Mutations in a minibinder against an ImmA/IrrE family metallo-endopeptidase

The starting design was a 65-residue minibinder that laid a short strand alongside a strand of its target, an ImmA/IrrE family metallo-endopeptidase, with helices and loops resting on either side. All structures and binding outcomes here were predicted by computation, and none was measured experimentally.

Target sequence: MDDLATELLNYAFDMGISVVLTNKLQSDTPPLADIDKNRIVINLNWYRPRQIPLQICHEIAHIKHHDQNVHVLAFSSIFSNPKDELSANTAAIKMLIPRFFDDVEPEDINAQDFMDYFDIPSHLYKIVVEEIHKYVEKHY

Starting design: MISKEEAEKKGLDELLKEAVKKGDVNFLYLDPSIMTKEERAEQFEAFVSGKSTSKYKANLKLVLQ

A model of the two together, with the target as the first chain:
Amino acid sequence: MDDLATELLNYAFDMGISVVLTNKLQSDTPPLADIDKNRIVINLNWYRPRQIPLQICHEIAHIKHHDQNVHVLAFSSIFSNPKDELSANTAAIKMLIPRFFDDVEPEDINAQDFMDYFDIPSHLYKIVVEEIHKYVEKHY
Amino acid sequence: MISKEEAEKKGLDELLKEAVKKGDVNFLYLDPSIMTKEERAEQFEAFVSGKSTSKYKANLKLVLQ
């Protein structure tokens, strides 16, 4: 978490995205993207800490996509457009795959290892498999 | 702990202003428009260590005022 999460926050910062980190939110308060302020908020008190790298990438994707329905801290997960959320999850997985598999031989690339490491929700399994296949085709 | 409802009602900018006033080390705001990469790294390291620097407070005041 610390090294990879730090790398992802530095990436966001280098793209001109403002970052708020806090441990003052309740453990079940999701992260947020604020398009108008070009800013993401990451809850370091999140109850599934291995998901934080995915959350960072997910919120960065909302900023990059200019998703208009995620402008307030409390509303992003409940009132977000389902297509925008699917797109952000796909982009987030795309961002994590090369950082996780960088020095891994193609024979050893494994979707379940990726999902276990990042505590990826099981409903995203199909997306993870699809994006890993694309990654392998392009890089090997 | 700030609840989801309280954060929604009060808003992030007000929470940040209160944090600056109290010297609260539980919020870190990294703004590339007012910080260099070296300053970001210093502030992040201080935050994960539970420390605060005087430069962080000055930067946050600029952003919020």
């Amino acid at each position: 978490m610390d090294d990879l999460a730090t790398e992802l926050l530095n990436y966001a910062f280098d793209m001109g995205i403002s970052v708020v980190l806090t441990n003052k939110l309740q453990s079940d308060t999701p992260p947020l993207a604020d398009i108008d302020k070009n800013r993401i908020v990451i809850n370091l008190n999140w109850y599934r800490p291995r998901q934080i790298p995915l959350q960072i990438c997910h919120e960065i994707a909302h900023i990059k996509h200019h998703d208009q329905n995620v402008h307030v801290l409390a509303f992003s997960s409940i009132f977000s457009n389902p297509k925008d959320e699917l797109s952000a999850n796909t982009a987030a997985i795309k961002m994590l795959i090369p950082r996780f598999f960088d020095d891994v031989e193609p024979e050893d690339i494994n979707a379940q290892d990726f999902m276990d490491y990042f505590d990826i929700p099981s409903h995203l399994y199909k997306i993870v498999v699809e994006e890993i296949h694309k990654y392998v085709e392009k890089h090997y | 702990m700030i609840s989801k409802e309280e954060a929604e009602k009060k808003g992030l900018d007000e929470l940040l202003k209160e944090a600056v006033k109290k010297g609260d080390v539980n919020f870190l705001y990294l703004d590339p428009s007012i910080m260099t990469k070296e300053e970001r790294a210093e502030q992040f390291e201080a935050f994960v260590s539970g420390k605060s620097t005087s430069k962080y407070k000055a930067n946050l005041k600029l952003v919020l005022q």

Binder residues Asn26, Leu28 and Leu30 formed backbone hydrogen bonds with target Asn23, Leu21 and Val19. On one side, binder Leu12 lay against target Val20 and Arg39, and binder Asp13 formed salt bridges with target Lys37 and Arg39. On the other, binder Pro32 and Arg40 met target Phe13, while binder Phe44 and Phe47 covered target Leu21.

Each candidate was made from, and compared with, the best design so far. Residues below belong to the binder unless marked as the target's.

1. Met35Val+Arg40Asp was a poorer predicted binder than the starting design and had no reliable pose. Met35 had only grazed target Phe13, whereas Arg40, in the third helix, had hydrogen-bonded to target Asn10 and formed a salt bridge with target Asp14. An aspartate may have been repelled by that acid, although neither mutation was tested alone.

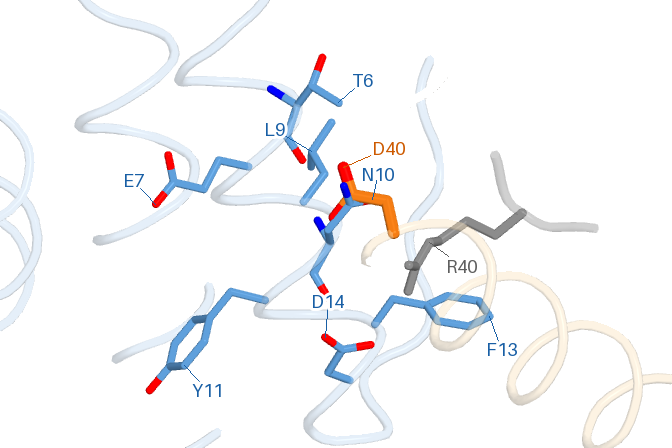
Arg40Asp laid onto the earlier pose, with the old side chain gray, the new one orange, and target residues including Asn10, Phe13 and Asp14 blue. Only one of the repeated predictions is pictured each time, with dashes for its possible hydrogen bonds; the text follows the consensus of the predictions, so the two can differ.

2. Ile2Glu+Phe44Tyr gave a poorer predicted binder, which could not be placed with confidence. Ile2, in the N-terminal loop, had rested on target Lys24 and Leu25, and Phe44, in the third helix, on target Thr6 and Leu21. Both mutations added polarity where nonpolar side chains had packed, so either could have been responsible.

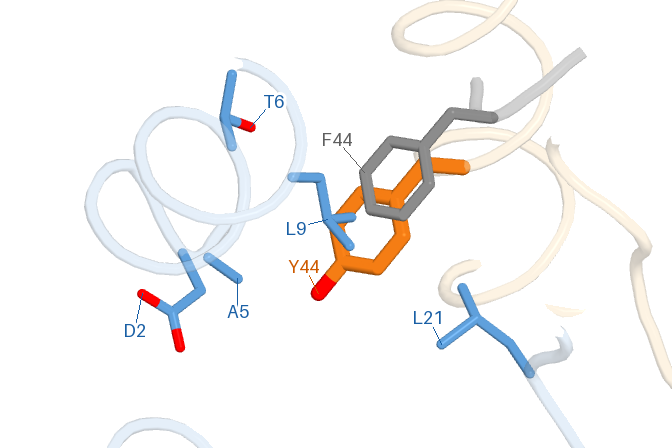
Phe44Tyr with target Thr6, Leu9 and Leu21.

3. Leu30Phe made the design a poorer predicted binder and left its position uncertain. Leu30 had touched target Phe13 while its backbone paired with target Val19. The larger ring probably did not fit without disturbing the strand pairing.

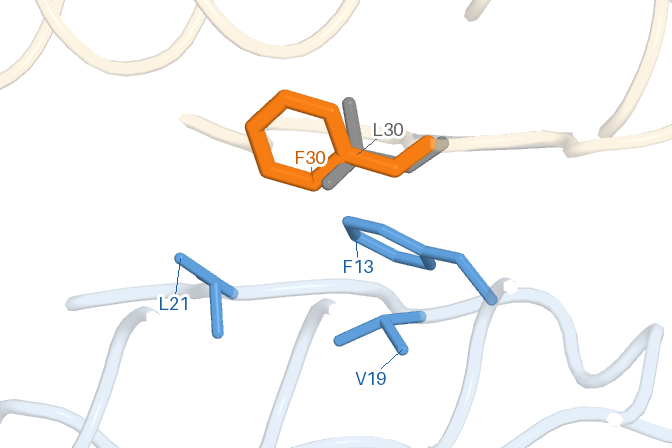
Leu30Phe among target Phe13, Val19 and Leu21.

4. Phe27Tyr+Asp31Ile was a poorer predicted binder, with no dependable model of the complex. Phe27, on the strand, had lain against target Thr22 and Lys24, and Asp31, just beyond it, had brushed target Phe13 and Ser18. The effects of the added hydroxyl and the branched hydrophobic side chain could not be separated.

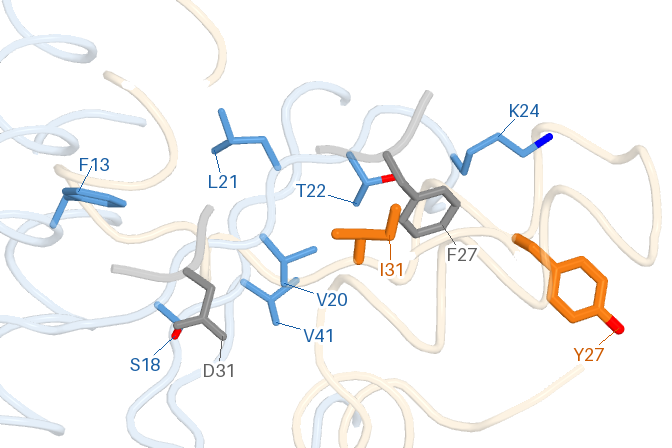
Phe27Tyr+Asp31Ile laid onto the earlier pose, near target Phe13, Ser18, Thr22 and Lys24.

5. Leu12Lys+Tyr29Trp produced a poorer predicted binder that lacked a convincing pose. Leu12, in the second helix, and Tyr29, on the strand, had both leaned on target Val20 and Arg39. A positive charge beside that arginine, or a bulkier ring on the shared patch, may have disrupted the packing.

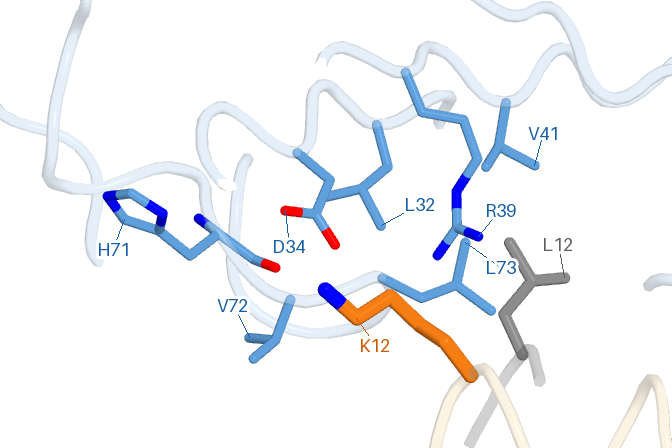
Leu12Lys laid onto the earlier pose, near target Leu32, Asp34, Arg39 and Val41.

6. Ala7Phe+Asn26Ser was a far better predicted binder. In the first helix, Ala7 had scarcely reached the target, whereas Phe7 packed against target Leu25 and Leu32. Ser26 kept the loop's hydrogen bonds to target Thr22 and Asn23 but no longer packed against the latter. Elsewhere, Tyr29 gained a hydrogen bond to target Arg39, while Ser3, Arg40 and Phe44 lost some packing. Covering the leucines with an aromatic ring was a plausible source of the gain, but the serine may also have contributed. Both mutations were carried forward.

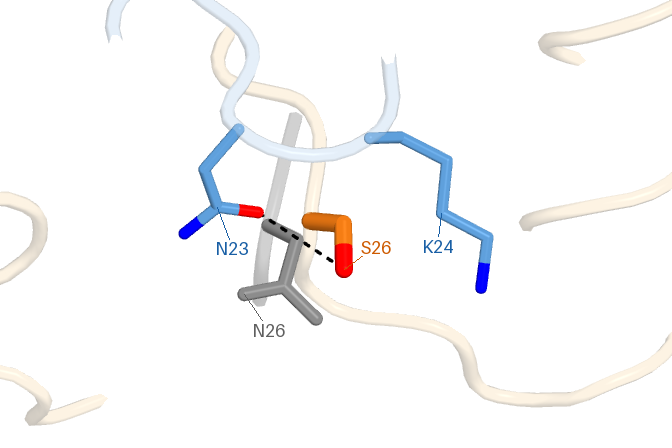
Asn26Ser beside target Asn23 and Lys24.

7. Met1Tyr+Leu28Met was a far poorer predicted binder than candidate 6. Tyr1 extended the N-terminal contact from target Lys24 to target Leu25 and Gln26, but Asp24 lost its salt bridge to that lysine. Met28 kept the backbone bond to target Leu21 without the leucine's packing against it. These losses may have outweighed the wider terminal contact.

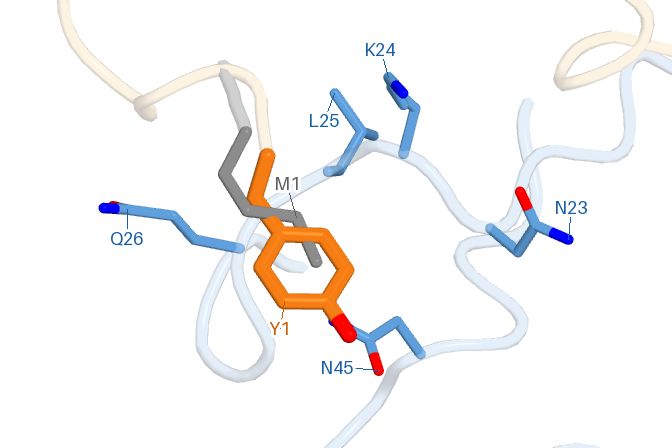
Met1Tyr with target Lys24, Leu25 and Gln26.

8. Asp31Asn+Met35Gln yielded a better predicted binder. In the loop after the strand, Asn31 hydrogen-bonded to target Ser18, as Asp31 had in candidate 6. Gln35 gave up the methionine's faint contact with target Phe13, and Tyr29 stopped packing against target Arg39. The contacts did not explain the gain. Both mutations were kept.

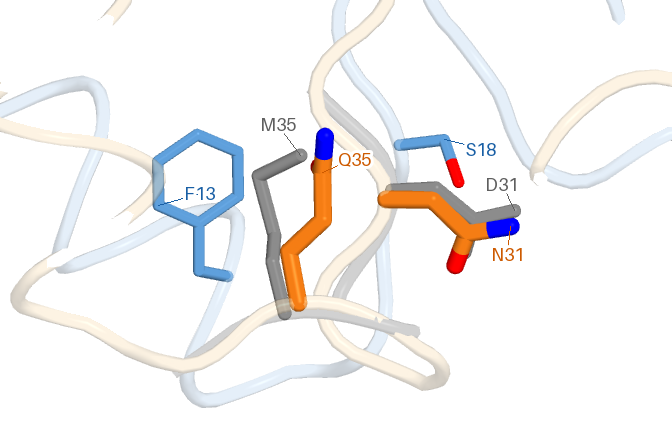
Asp31Asn+Met35Gln with target Phe13 and Ser18.

9. Phe44Glu was a far poorer predicted binder than candidate 8, and no trustworthy pose emerged. The phenylalanine had sat on target Leu9 and Leu21. Glutamate presumably removed that hydrophobic cover and brought a charge to a surface that could not compensate for it.

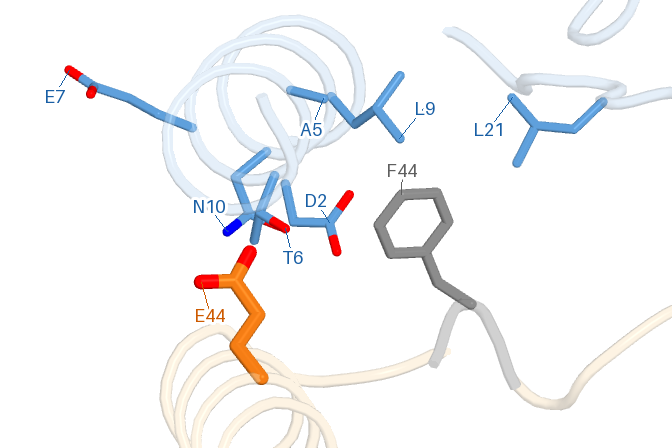
Phe44Glu laid onto the earlier pose, near target Thr6, Leu9 and Leu21.

10. With Pro32Leu, the design became a far poorer predicted binder whose placement was unresolved. Pro32 had nestled against target Phe13, Gly16, Ile17 and Ser18. Its compact ring probably both fitted this surface and stiffened the loop leaving the strand, as leucine could not.

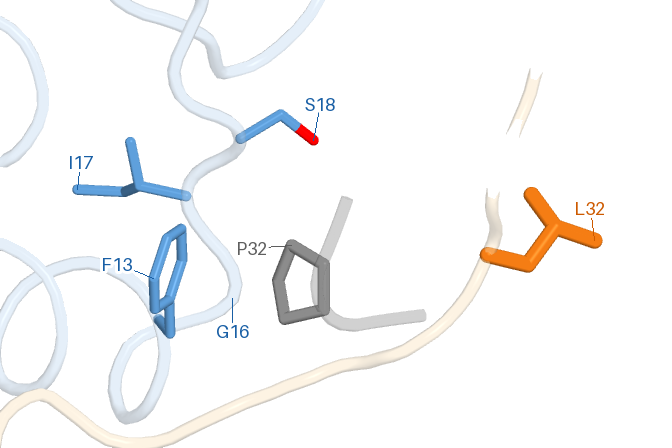
Pro32Leu laid onto the earlier pose, beside target Phe13, Gly16, Ile17 and Ser18.

11. Ser3Ala+Leu12Lys gave a far poorer predicted binder with no credible pose. Ser3 had only skimmed target Gln26, while Leu12 had packed against target Val20 and Arg39. The lysine, shared with candidate 5, was the likelier cause, although it was never tested alone.

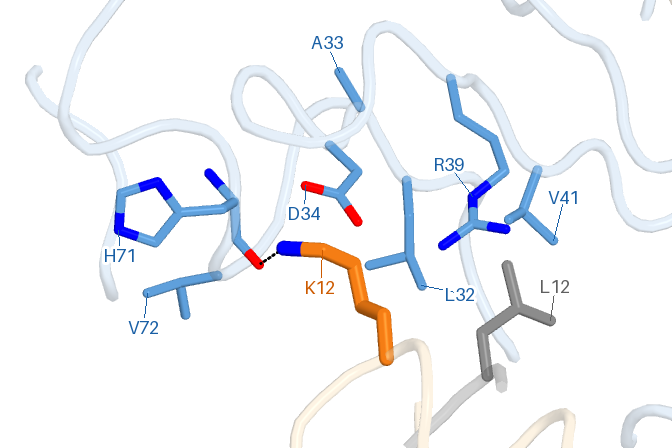
Leu12Lys with target Leu32, Asp34, Arg39 and Val41.

12. Val25Lys was a comparable predicted binder and was not kept. Neither residue at this loop position made a lasting contact with the target, which probably explained why a charge was tolerated. Nearby, Tyr29 exchanged packing against target Ser18 for packing against target Arg39.

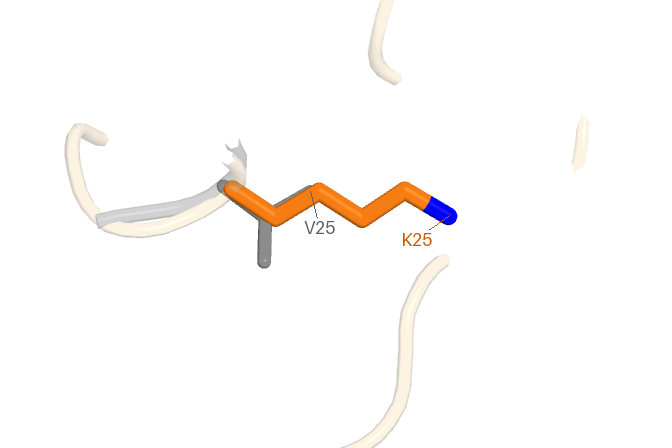
Val25Lys, with no target residue close enough to be drawn.

13. Leu12Tyr resulted in a far poorer predicted binder. Tyrosine left target Val20, packed against target Leu32, Asp34, Arg39 and Val41, and hydrogen-bonded to the aspartate and arginine. Phe7, Tyr29 and Asn31 also gained contacts. Broader contact thus did not improve the prediction, perhaps because the ring was too large to sit where leucine had.

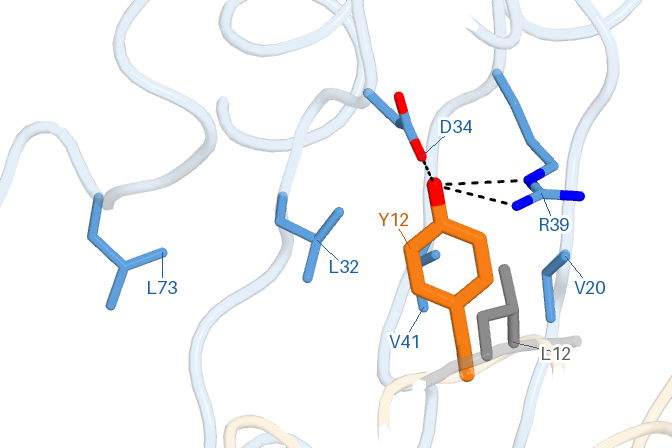
Leu12Tyr among target Val20, Leu32, Asp34, Arg39 and Val41.

14. Arg40Met was neither a better nor a poorer predicted binder and was set aside. In the best design so far, Arg40 lay against target Phe13 without its original salt bridge. Methionine kept that contact and added target Leu9 and Asn10, while Leu30 gained packing and Leu28 and Asn31 lost contacts. A positive charge appeared dispensable here.

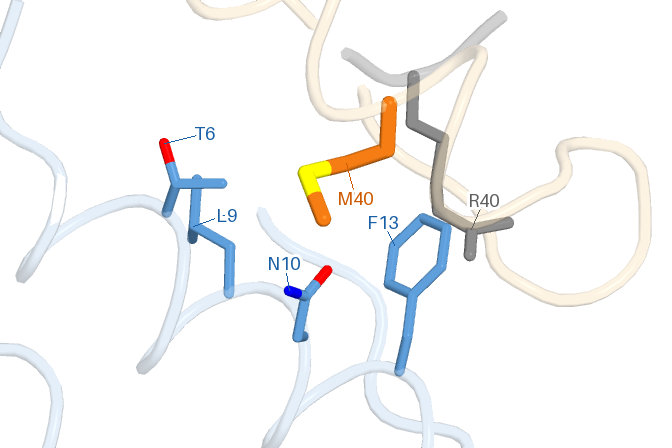
Arg40Met with target Thr6, Leu9, Asn10 and Phe13.

15. Leu12Phe+Arg40Leu was a far poorer predicted binder. Both new side chains kept the old contacts, with Phe12 adding target Val41 and Leu40 adding target Leu9. However, the hydrogen bonds from Tyr29 to target Arg39 and from Asn31 to target Ser18 disappeared. The ring may have crowded its neighbours, but this pair alone could not establish that.

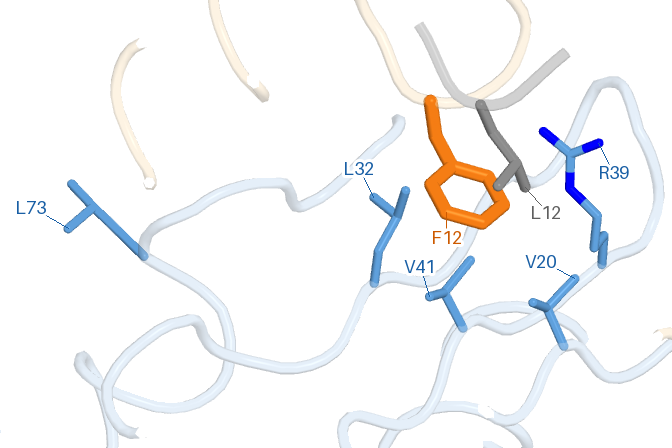
Leu12Phe beside target Val20, Arg39 and Val41.

16. Leu12Phe alone also made a far poorer predicted binder, this time without a well-defined pose. Replacing the leucine on target Val20 and Arg39 was therefore sufficient for a large loss. Together with candidate 13, this pointed to aromatic bulk rather than the tyrosine hydroxyl as the difficulty.

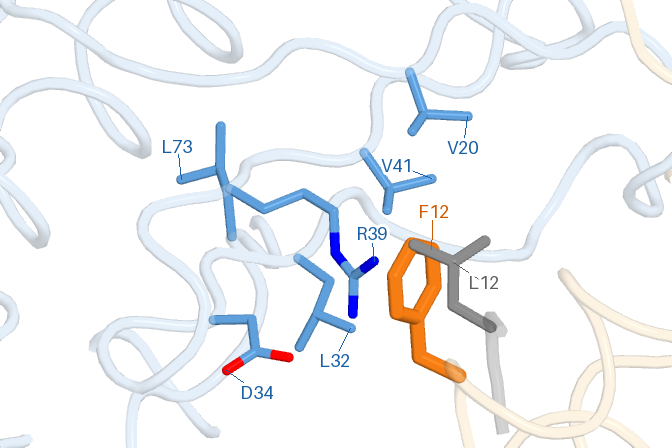
Leu12Phe with target Val20, Leu32, Asp34, Arg39 and Val41.

17. Lys4Thr+Leu12Ile gave a similar predicted binder and was not adopted. In the first helix, Lys4 had rested on target Thr29 and Phe75, whereas Thr4 hydrogen-bonded to target Gln26 and Thr29. Ile12 stayed on target Val20 and traded target Arg39 for target Val41. Small shifts elsewhere included some lost packing by Phe44 and Phe47. Position 12 seemed to accept another aliphatic residue of the same size, although Thr4 could have masked a cost.

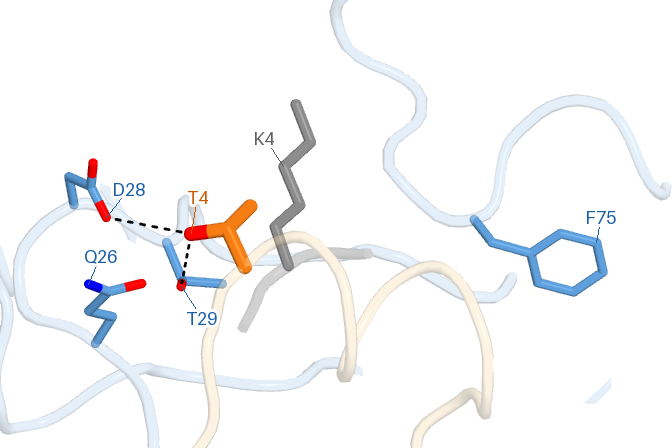
Lys4Thr with target Gln26, Asp28, Thr29 and Phe75.

18. Lys57Ile was a better predicted binder and was carried forward. Neither side chain, in the fourth helix, held a steady contact with the target. Tyr29 regained its packing against target Arg39, and Asn31 lost its hydrogen bond to target Ser18. These changes did not clearly explain the gain, which may have arisen within the binder's own fold.

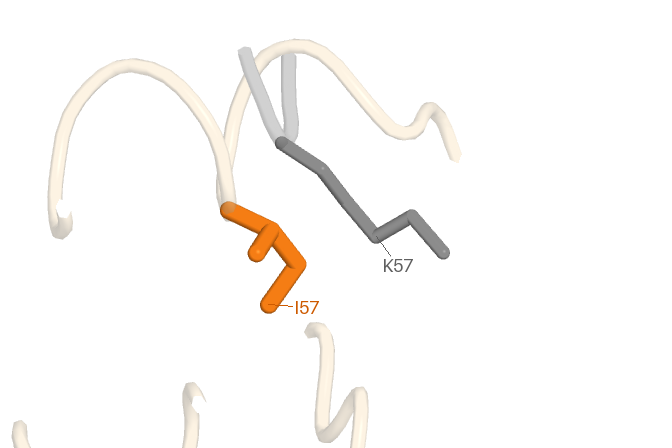
Lys57Ile, with no target residue near enough to be shown.

19. Ser3Gln was about as good a predicted binder as candidate 18 and was not retained. Ser3 had made only glancing contact with target Gln26 and Thr29. The longer Gln3 packed against and hydrogen-bonded to target Gln26, and Lys4 gained contacts including a salt bridge with target Asp28. Such polar bonds may have done little more than replace bonds to water.

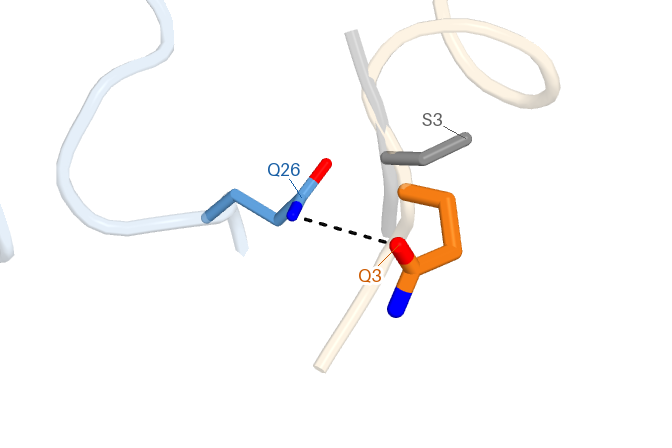
Ser3Gln beside target Gln26.

The best design overall was candidate 18, carrying Ala7Phe+Asn26Ser+Asp31Asn+Met35Gln+Lys57Ile. It was a far better predicted binder than the starting design, and its interface was modelled with confidence.

Final design: MISKEEFEKKGLDELLKEAVKKGDVSFLYLNPSIQTKEERAEQFEAFVSGKSTSKYIANLKLVLQ

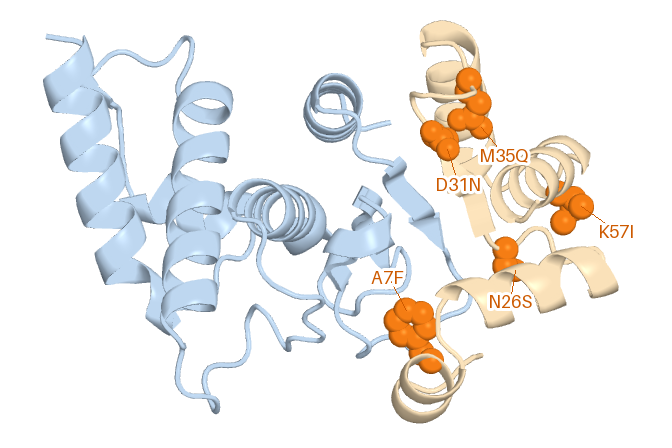
The final complex, with the target pale blue, the binder pale orange, and side chains that differ from the start as orange spheres.

The predictions favored a binder whose residues 26 to 30 paired with the target backbone from Val19 to Asn23, with closely fitting hydrophobic side chains on both sides. On one side, Leu28, Leu30, Phe44 and Phe47 surrounded target Leu21, while Leu30, the compact Pro32 and a long side chain at position 40, arginine or methionine, covered target Phe13. On the other, Tyr29 and a medium-sized aliphatic residue at position 12 met target Val20, Phe27 lay on target Thr22 and Lys24, and Phe7, introduced together with Ser26, reached target Leu25 and Leu32. Backbone bonds from Ile2 and salt bridges from Asp13 and Asp24 to the target's basic residues completed the interface. The Asn31 and Gln35 pair and Ile57 were also favored, for reasons the contacts did not reveal.

The predictions argued against aromatic residues at positions 12 and 30, leucine in place of Pro32, and glutamate at position 44. Lysine at position 12 and aspartate at position 40 were suspect, though tested only alongside other mutations. Overall, they favored preserving the size and nonpolar character of the central packing residues over simply adding contacts.